User: A methionine lies amid the helical residues of this site on a HicB-like antitoxin domain protein from Limosilactobacillus. What does a nanobody need to bind there?

Target: MDLVTYPAVLTTTENEYRIEFPDLPAANVVDQDLERAQLRARIGLALMIADRLSHFEPVPQPGTVALPDLATNQQEIAVTTDLDQY

Starting nanobody: EVQLVESGGGVVQPGRSLRLSCAASGFTFGDYTDHWVRQAPGKGLEWIGNIDSGGSTNYNPSLKSLVTISRDDSTNTLYLQMNSLRAEDTAIYYCARIFRYGDSDDGPTYLYWGKGTLVTVSS

Predicted structure:
């Protein structure tokens, strides 16, 4: 078990949920269903980290890129995933 | 526009086999790794395995005797073969592609998801 946690910004608009990782934008998710967006963010974070490691690319540490100023429809969330599963 | 579409889900009796498909379209030239993941009702996520663009596979050790991942490059279709299905294999099954555009290690990399297909194993 190798748990990592990255900060993300959850944006809620009319019928859309967006989860964006400042440190790892390639793992960003847009989905119409909140639970599915959260699921995909957790898996996507792990898969993208594993992909960078397999290509000998740097993996930014959590919190390396500052969060933006949050709008009223945005909130900071923490996304935790287990790197050993992938 | 890029797309991943799963199909082949449905109701199946225990002990039977089922092959799921994931049709990929709209991808340009690049390198990729395709994954299968599932979520059983009321459970967390379970990674099943992957296949890279060269055909190399990796599997979740708890599932490796029951599943086979393959891909037909001529139709750009990813497959998940599941054997000896059990009630605990009931889940929504998702395909996902990590795609690196271009020929270089520095090309942009993106993660794309299918919408999922439901498999119900019931007697």
């Amino acid at each position: 078990m190798d748990l990592v946690t990255y900060p993300a910004v959850l944006t809620t608009t009319e019928n859309e949920y967006r989860i964006e990782f400042p440190d790892l934008p390639a793992a960003n998710v847009v989905d119409q269903d909140l639970e599915r967006a959260q699921l995909r963010a957790r898996i996507g974070l792990a898969l993208m980290i594993a992909d960078r490691l397999s290509h000998f690319e740097p993996v930014p540490q959590p919190g390396t890129v500052a969060l933006p100023d949050l709008a009223t429809n945005q909130q900071e969330i923490a996304v935790t995933t287990d790197l050993d599963q992938y | 526009e890029v797309q991943l579409v799963e199909s082949g889900g449905g109701v199946v009796q225990p002990g039977r086999s089922l092959r799921l498909s994931c049709a990929a379209s709209g991808f340009t030239f690049g390198d990729y790794t395709d994954h299968w993941v599932r979520q059983a009702p009321g459970k967390g996520l379970e990674w099943i395995g992957n296949i890279d663009s060269g055909g190399s596979t990796n599997y979740n050790p708890s599932l490796k005797s029951l599943v086979t991942i393959s891909r037909d490059d001529s139709t750009n279709t990813l497959y998940l073969q599941m054997n000896s299905l059990r009630a605990e294999d009931t889940a929504i099954y998702y395909c996902a592609r990590i795609f690196r555009y271009g020929d270089s290690d520095d090309g942009p990399t993106y993660l794309y998801w299918g919408k999922g297909t439901l498999v119900t194993v019931s007697s």

Advisor: That is the target's M48, flanked by nonpolar I43 and L47, with acidic D51 and E57 further along. All structures and binding effects here are computed, not measured. Numbering is sequential along each chain, without an antibody scheme.

User: What is the expected binding outcome of the nanobody swap I98E?

Advisor: Probably diminished binding. In CDR3, I98 rests against the target's L47, M48 and D51, while the variant has no reliable pose. Glutamate plausibly suits neither the greasy pair nor the neighbouring acid.

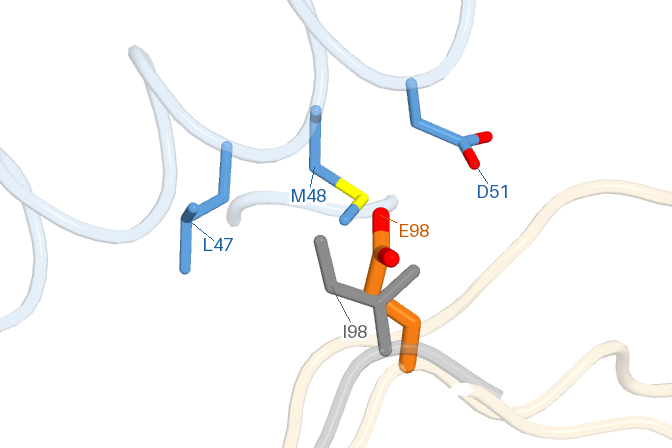
I98E, old side chain gray and new orange, with target L47, M48 and D51 in blue. Dashes in these pictures mark polar contacts in a single prediction; the text counts only contacts that most of the models share.

User: Quick sanity check on D105S: gain, loss, or wash?

Advisor: A predicted wash. Either side chain at this CDR3 position only grazes target E57, so the starting sequence remains the working design.

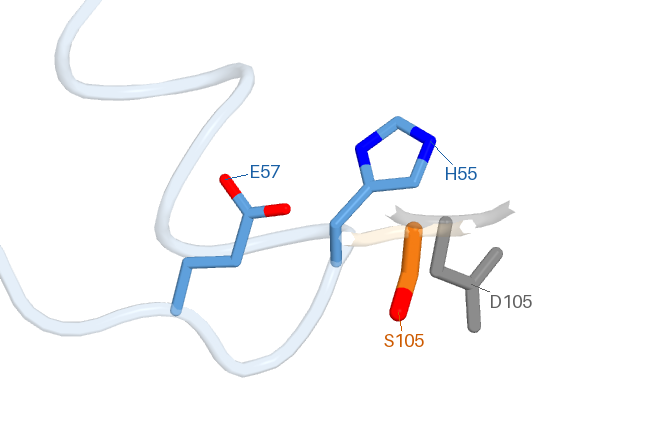
D105S with target H55 and E57.

User: Would H35D with R100S bind any differently?

Advisor: Yes, probably more weakly. In CDR1, H35 leans on target L47, while CDR3's R100 forms salt bridges with target D51 and E57 and lies against H55. The variant cannot be placed confidently. Losing those bridges may matter, but neither swap is isolated.

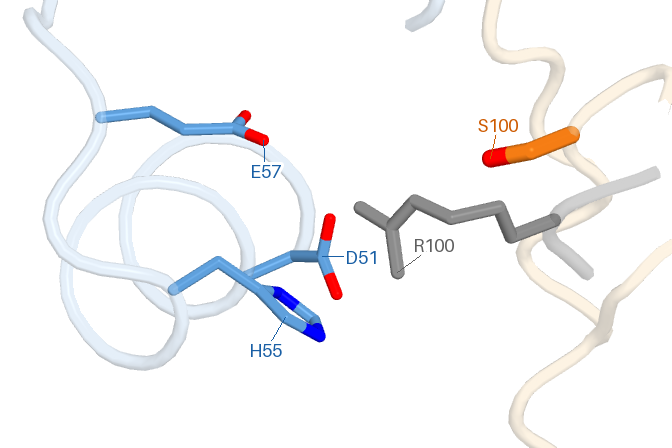
R100S with target D51, H55 and E57.

User: What is expected of D105R?

Advisor: Probably unchanged binding. Arginine only brushes target H55, F56 and E57, apparently too lightly for the charge reversal to count.

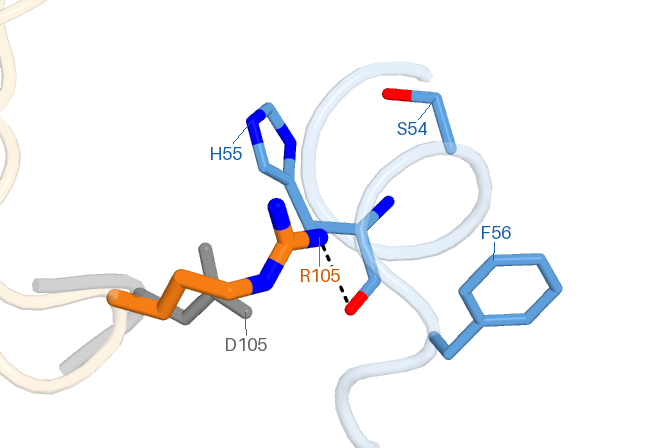
D105R with target S54, H55 and F56.

User: Y110Q: gain, loss, or wash?

Advisor: A predicted gain, so it enters the working design. CDR3's Y110 has no stable target contact, whereas glutamine skims target A26 and N28, and framework Y94 now meets target R36. The smaller side chain may let the nanobody settle better.

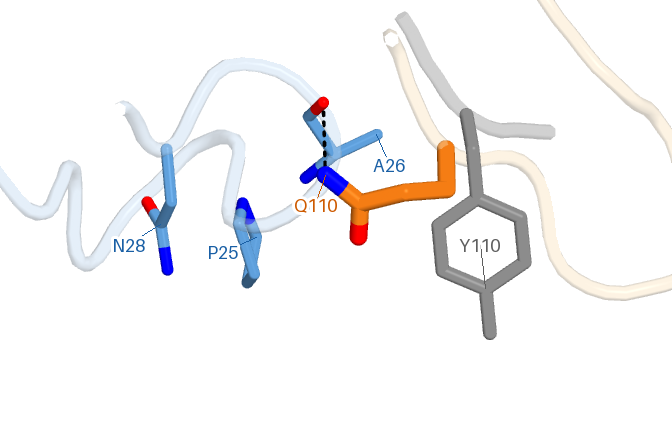
Y110Q with target P25, A26 and N28.

User: Would R100M, T109F and Q110D together change binding?

Advisor: Yes, it is predicted to be far weaker, with no dependable pose. Methionine cannot keep R100's salt bridges, phenylalanine adds bulk where T109 meets target M48, and aspartate brings charge near target A26 and N28. Any could contribute.

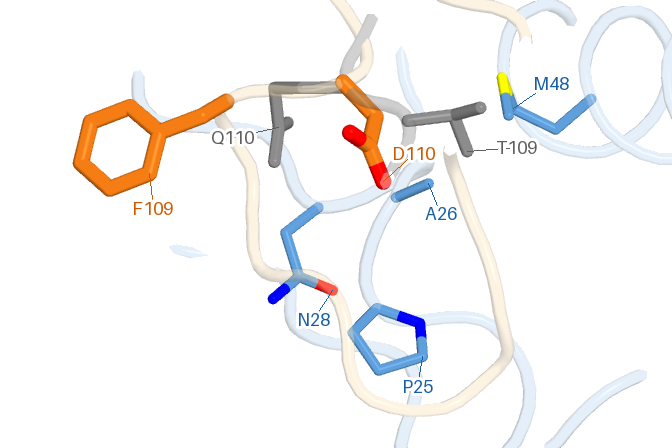
T109F and Q110D, laid onto the earlier pose, with target P25, A26, N28 and M48.

User: What should I expect from H35I, D105N and T109F?

Advisor: Probably much diminished binding. The swaps alter the residues touching target L47, E57 and M48, respectively, and no convincing pose emerges. Position 105 has been tolerant, so suspicion falls on the other two.

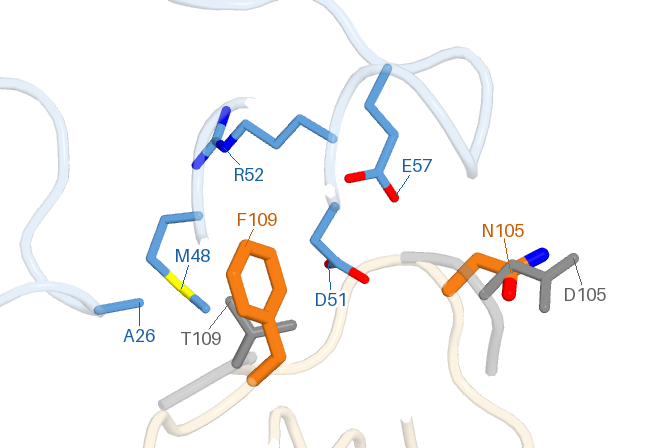
T109F and D105N with target A26, M48, D51, R52 and E57.

User: Gain, loss, or wash for R100N with D105N?

Advisor: A predicted loss. Neither asparagine holds a target contact, although framework Q39 and W47 pick up target L39 and Q85. The missing salt bridges to target D51 and E57 are the likeliest cause.

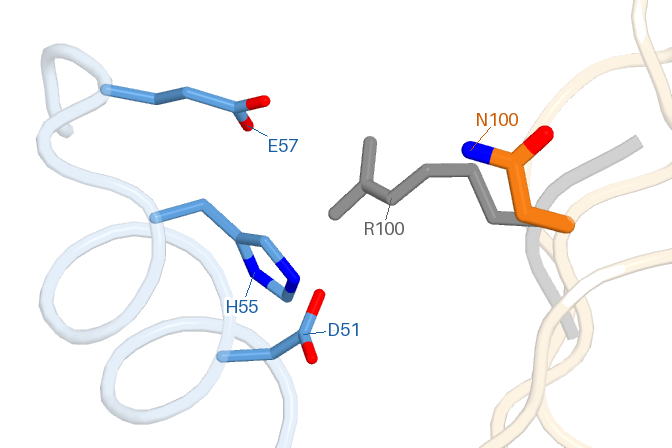
R100N with target D51, H55 and E57.

User: Would I98R with L111W bind differently from the working design?

Advisor: Yes, far more weakly in the prediction, which finds no trustworthy pose. I98 sits on target L47 and M48, while CDR3's L111 covers target G44 and shares a backbone hydrogen bond with target A26. Buried charge, extra bulk or both could disrupt this fit.

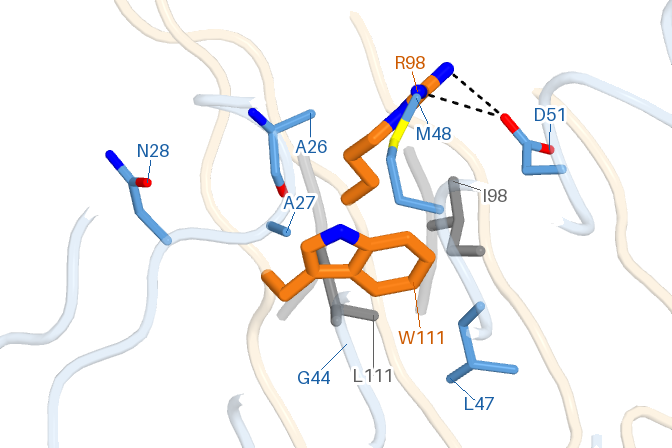
L111W and I98R with target A26, A27, N28, G44, L47, M48 and D51.

User: What is the expected outcome of T33K, Q110F and L111T?

Advisor: Probably much weaker binding, with the pose unresolved. CDR1's T33 only grazes target D51, and Q110 is similarly peripheral. Threonine may cover target G44 less well than leucine, but the three effects cannot be separated.

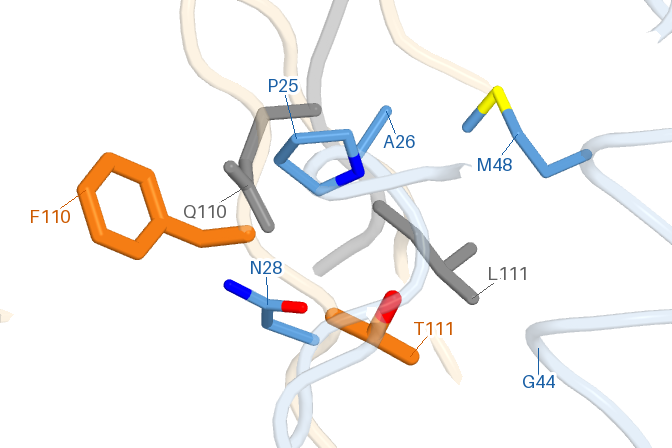
L111T and Q110F with target P25, A26, N28, G44 and M48.

User: Quick check on D105G, P108H and T109V: gain, loss, or wash?

Advisor: A predicted gain, and all three carry forward. Valine keeps threonine's contact with target M48 and adds A26, while G105 and H108 make no lasting target contact. Trading a hydroxyl for a methyl plausibly suits this nonpolar spot, though valine cannot take sole credit.

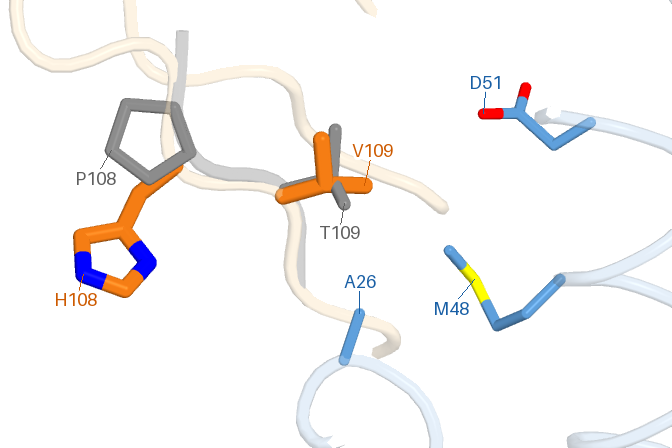
T109V and P108H with target A26, M48 and D51.

User: Would D52R with S53D, in the nanobody's CDR2, bind any differently?

Advisor: Yes, probably more strongly, and both join the working design. Neither position steadily touches the target before or after, so the contacts do not explain this.

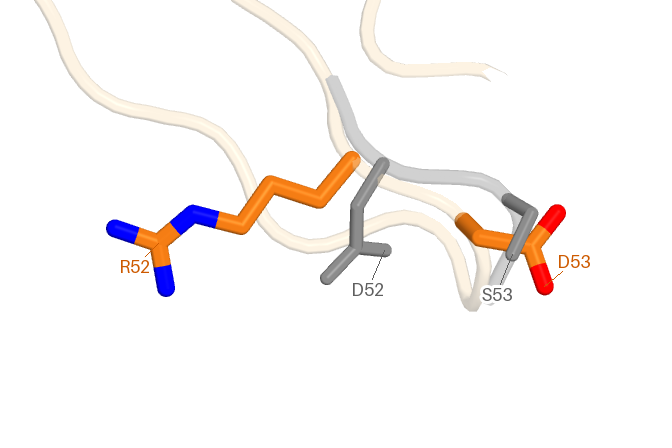
D52R and S53D, with no target residue close enough to draw.

User: What is expected from I98Y, S104K and G105S?

Advisor: Probably greatly diminished binding. Tyrosine keeps target M48 and D51 but exchanges L47 for A26, and positions 104 and 105 stop brushing target E57. Framework L45 gains target I43, but Y94 leaves target R40 and R100 loses a hydrogen bond to target H55. The larger ring may displace its neighbours.

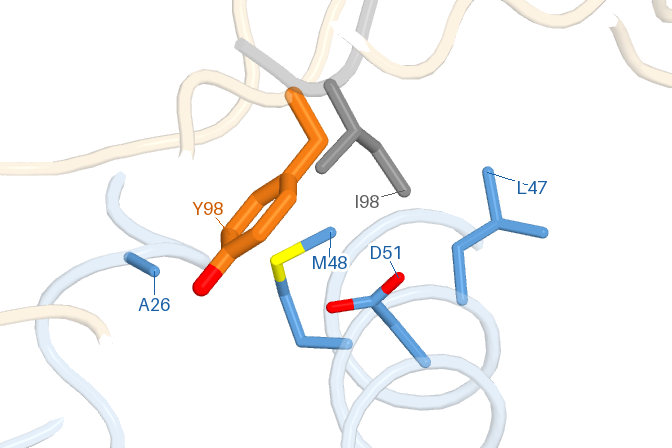
I98Y with target A26, L47, M48 and D51.

User: D106E: gain, loss, or wash?

Advisor: A predicted wash, so D106 stays. Its salt bridge from CDR3 to target R52 disappears, while the nanobody's Q110 settles against target A26 and its L45 shifts from target R40 to I43. The bridge may be dispensable, or those changes may compensate.

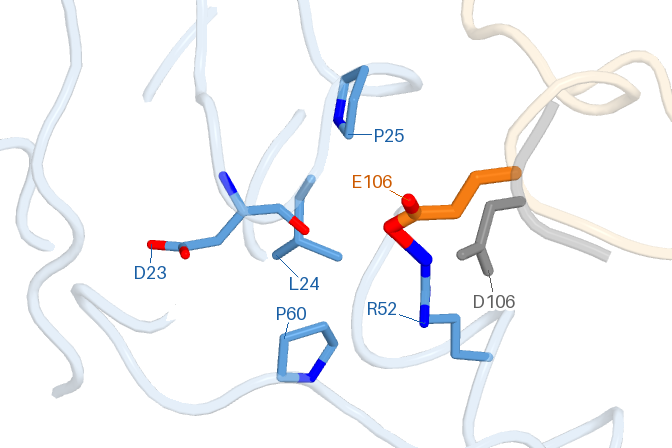
D106E with target D23, L24, P25, R52 and P60.

User: Would R100Y with V109M alter binding?

Advisor: Yes, it is modelled as far weaker. Tyrosine offers a hydrogen bond to target D51 in place of arginine's salt bridges and hold on target H55. Methionine retains target A26 and M48, but I98 loses target L47, and framework L45 and Y94 leave target R40, with L45 moving to I43. Lost charge and added length could both matter.

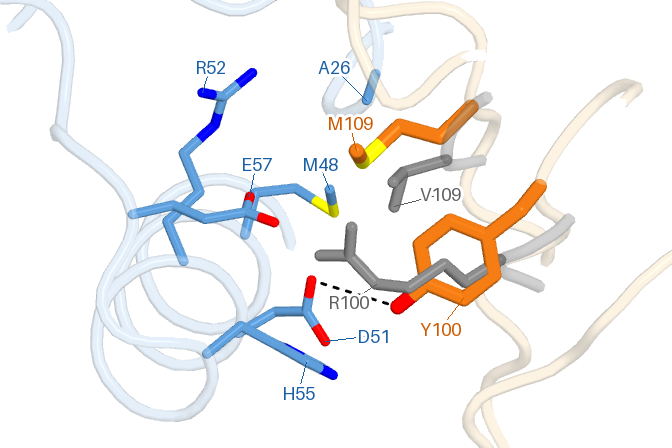
R100Y and V109M with target A26, M48, D51, R52, H55 and E57.

User: What is the expected outcome of V109F alone?

Advisor: Probably much diminished binding. Phenylalanine keeps target A26 and M48 and also reaches target R52, yet the spot seems sized for something smaller. That could also help explain both T109F variants.

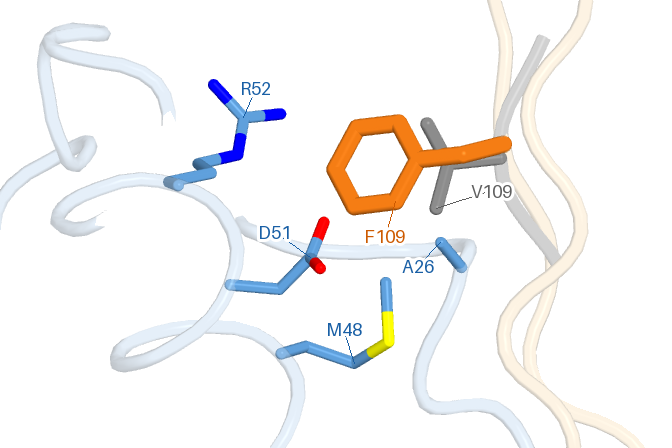
V109F with target A26, M48, D51 and R52.

User: And L111W alone: gain, loss, or wash?

Advisor: A large predicted loss. The pose changes, putting tryptophan against target R40 and I43, without leucine's contact with G44 or backbone bond to A26. Glycine leaves a hollow on a helix, and this one apparently accommodates leucine but not an indole ring.

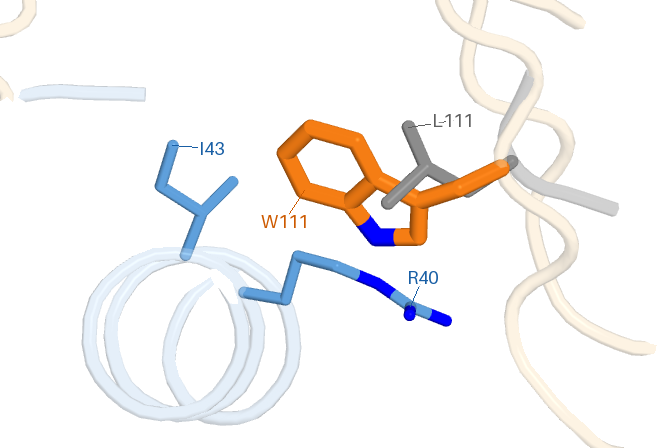
L111W, with the old binder laid onto the new pose, beside target R40 and I43.

User: Which design comes out best, and what does this target want?

Advisor: The working design with D52R, S53D, D105G, P108H, T109V and Y110Q has a confidently modelled interface and is predicted to bind far better than the start.

Final sequence: EVQLVESGGGVVQPGRSLRLSCAASGFTFGDYTDHWVRQAPGKGLEWIGNIRDGGSTNYNPSLKSLVTISRDDSTNTLYLQMNSLRAEDTAIYYCARIFRYGDSGDGHVQLYWGKGTLVTVSS

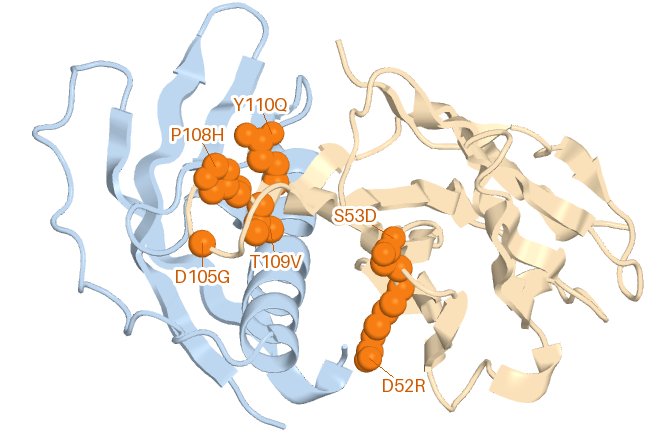
The final complex, target pale blue and binder pale orange, with side chains that differ from the start as orange spheres.

The predictions favor modestly sized aliphatic side chains in CDR3: I98 against target L47 and M48, V109 against target A26 and M48, and L111 over target G44. Beside them, they favor a long, positive R100 for target D51, E57 and H55. Nanobody H35 covers target L47, while framework V37, L45, W47, Y94, W113 and G114 meet target L39, R40, I43 and Y86, though no swap probes those framework positions.

At the edges, they favor glutamine over tyrosine at 110 and the CDR2 pair R52 and D53, while 105 tolerates varied chemistry. They argue against charge at 98, aromatic bulk at 109 or 111 and, on the evidence of combined swaps only, tyrosine at 98 or giving up arginine at 100.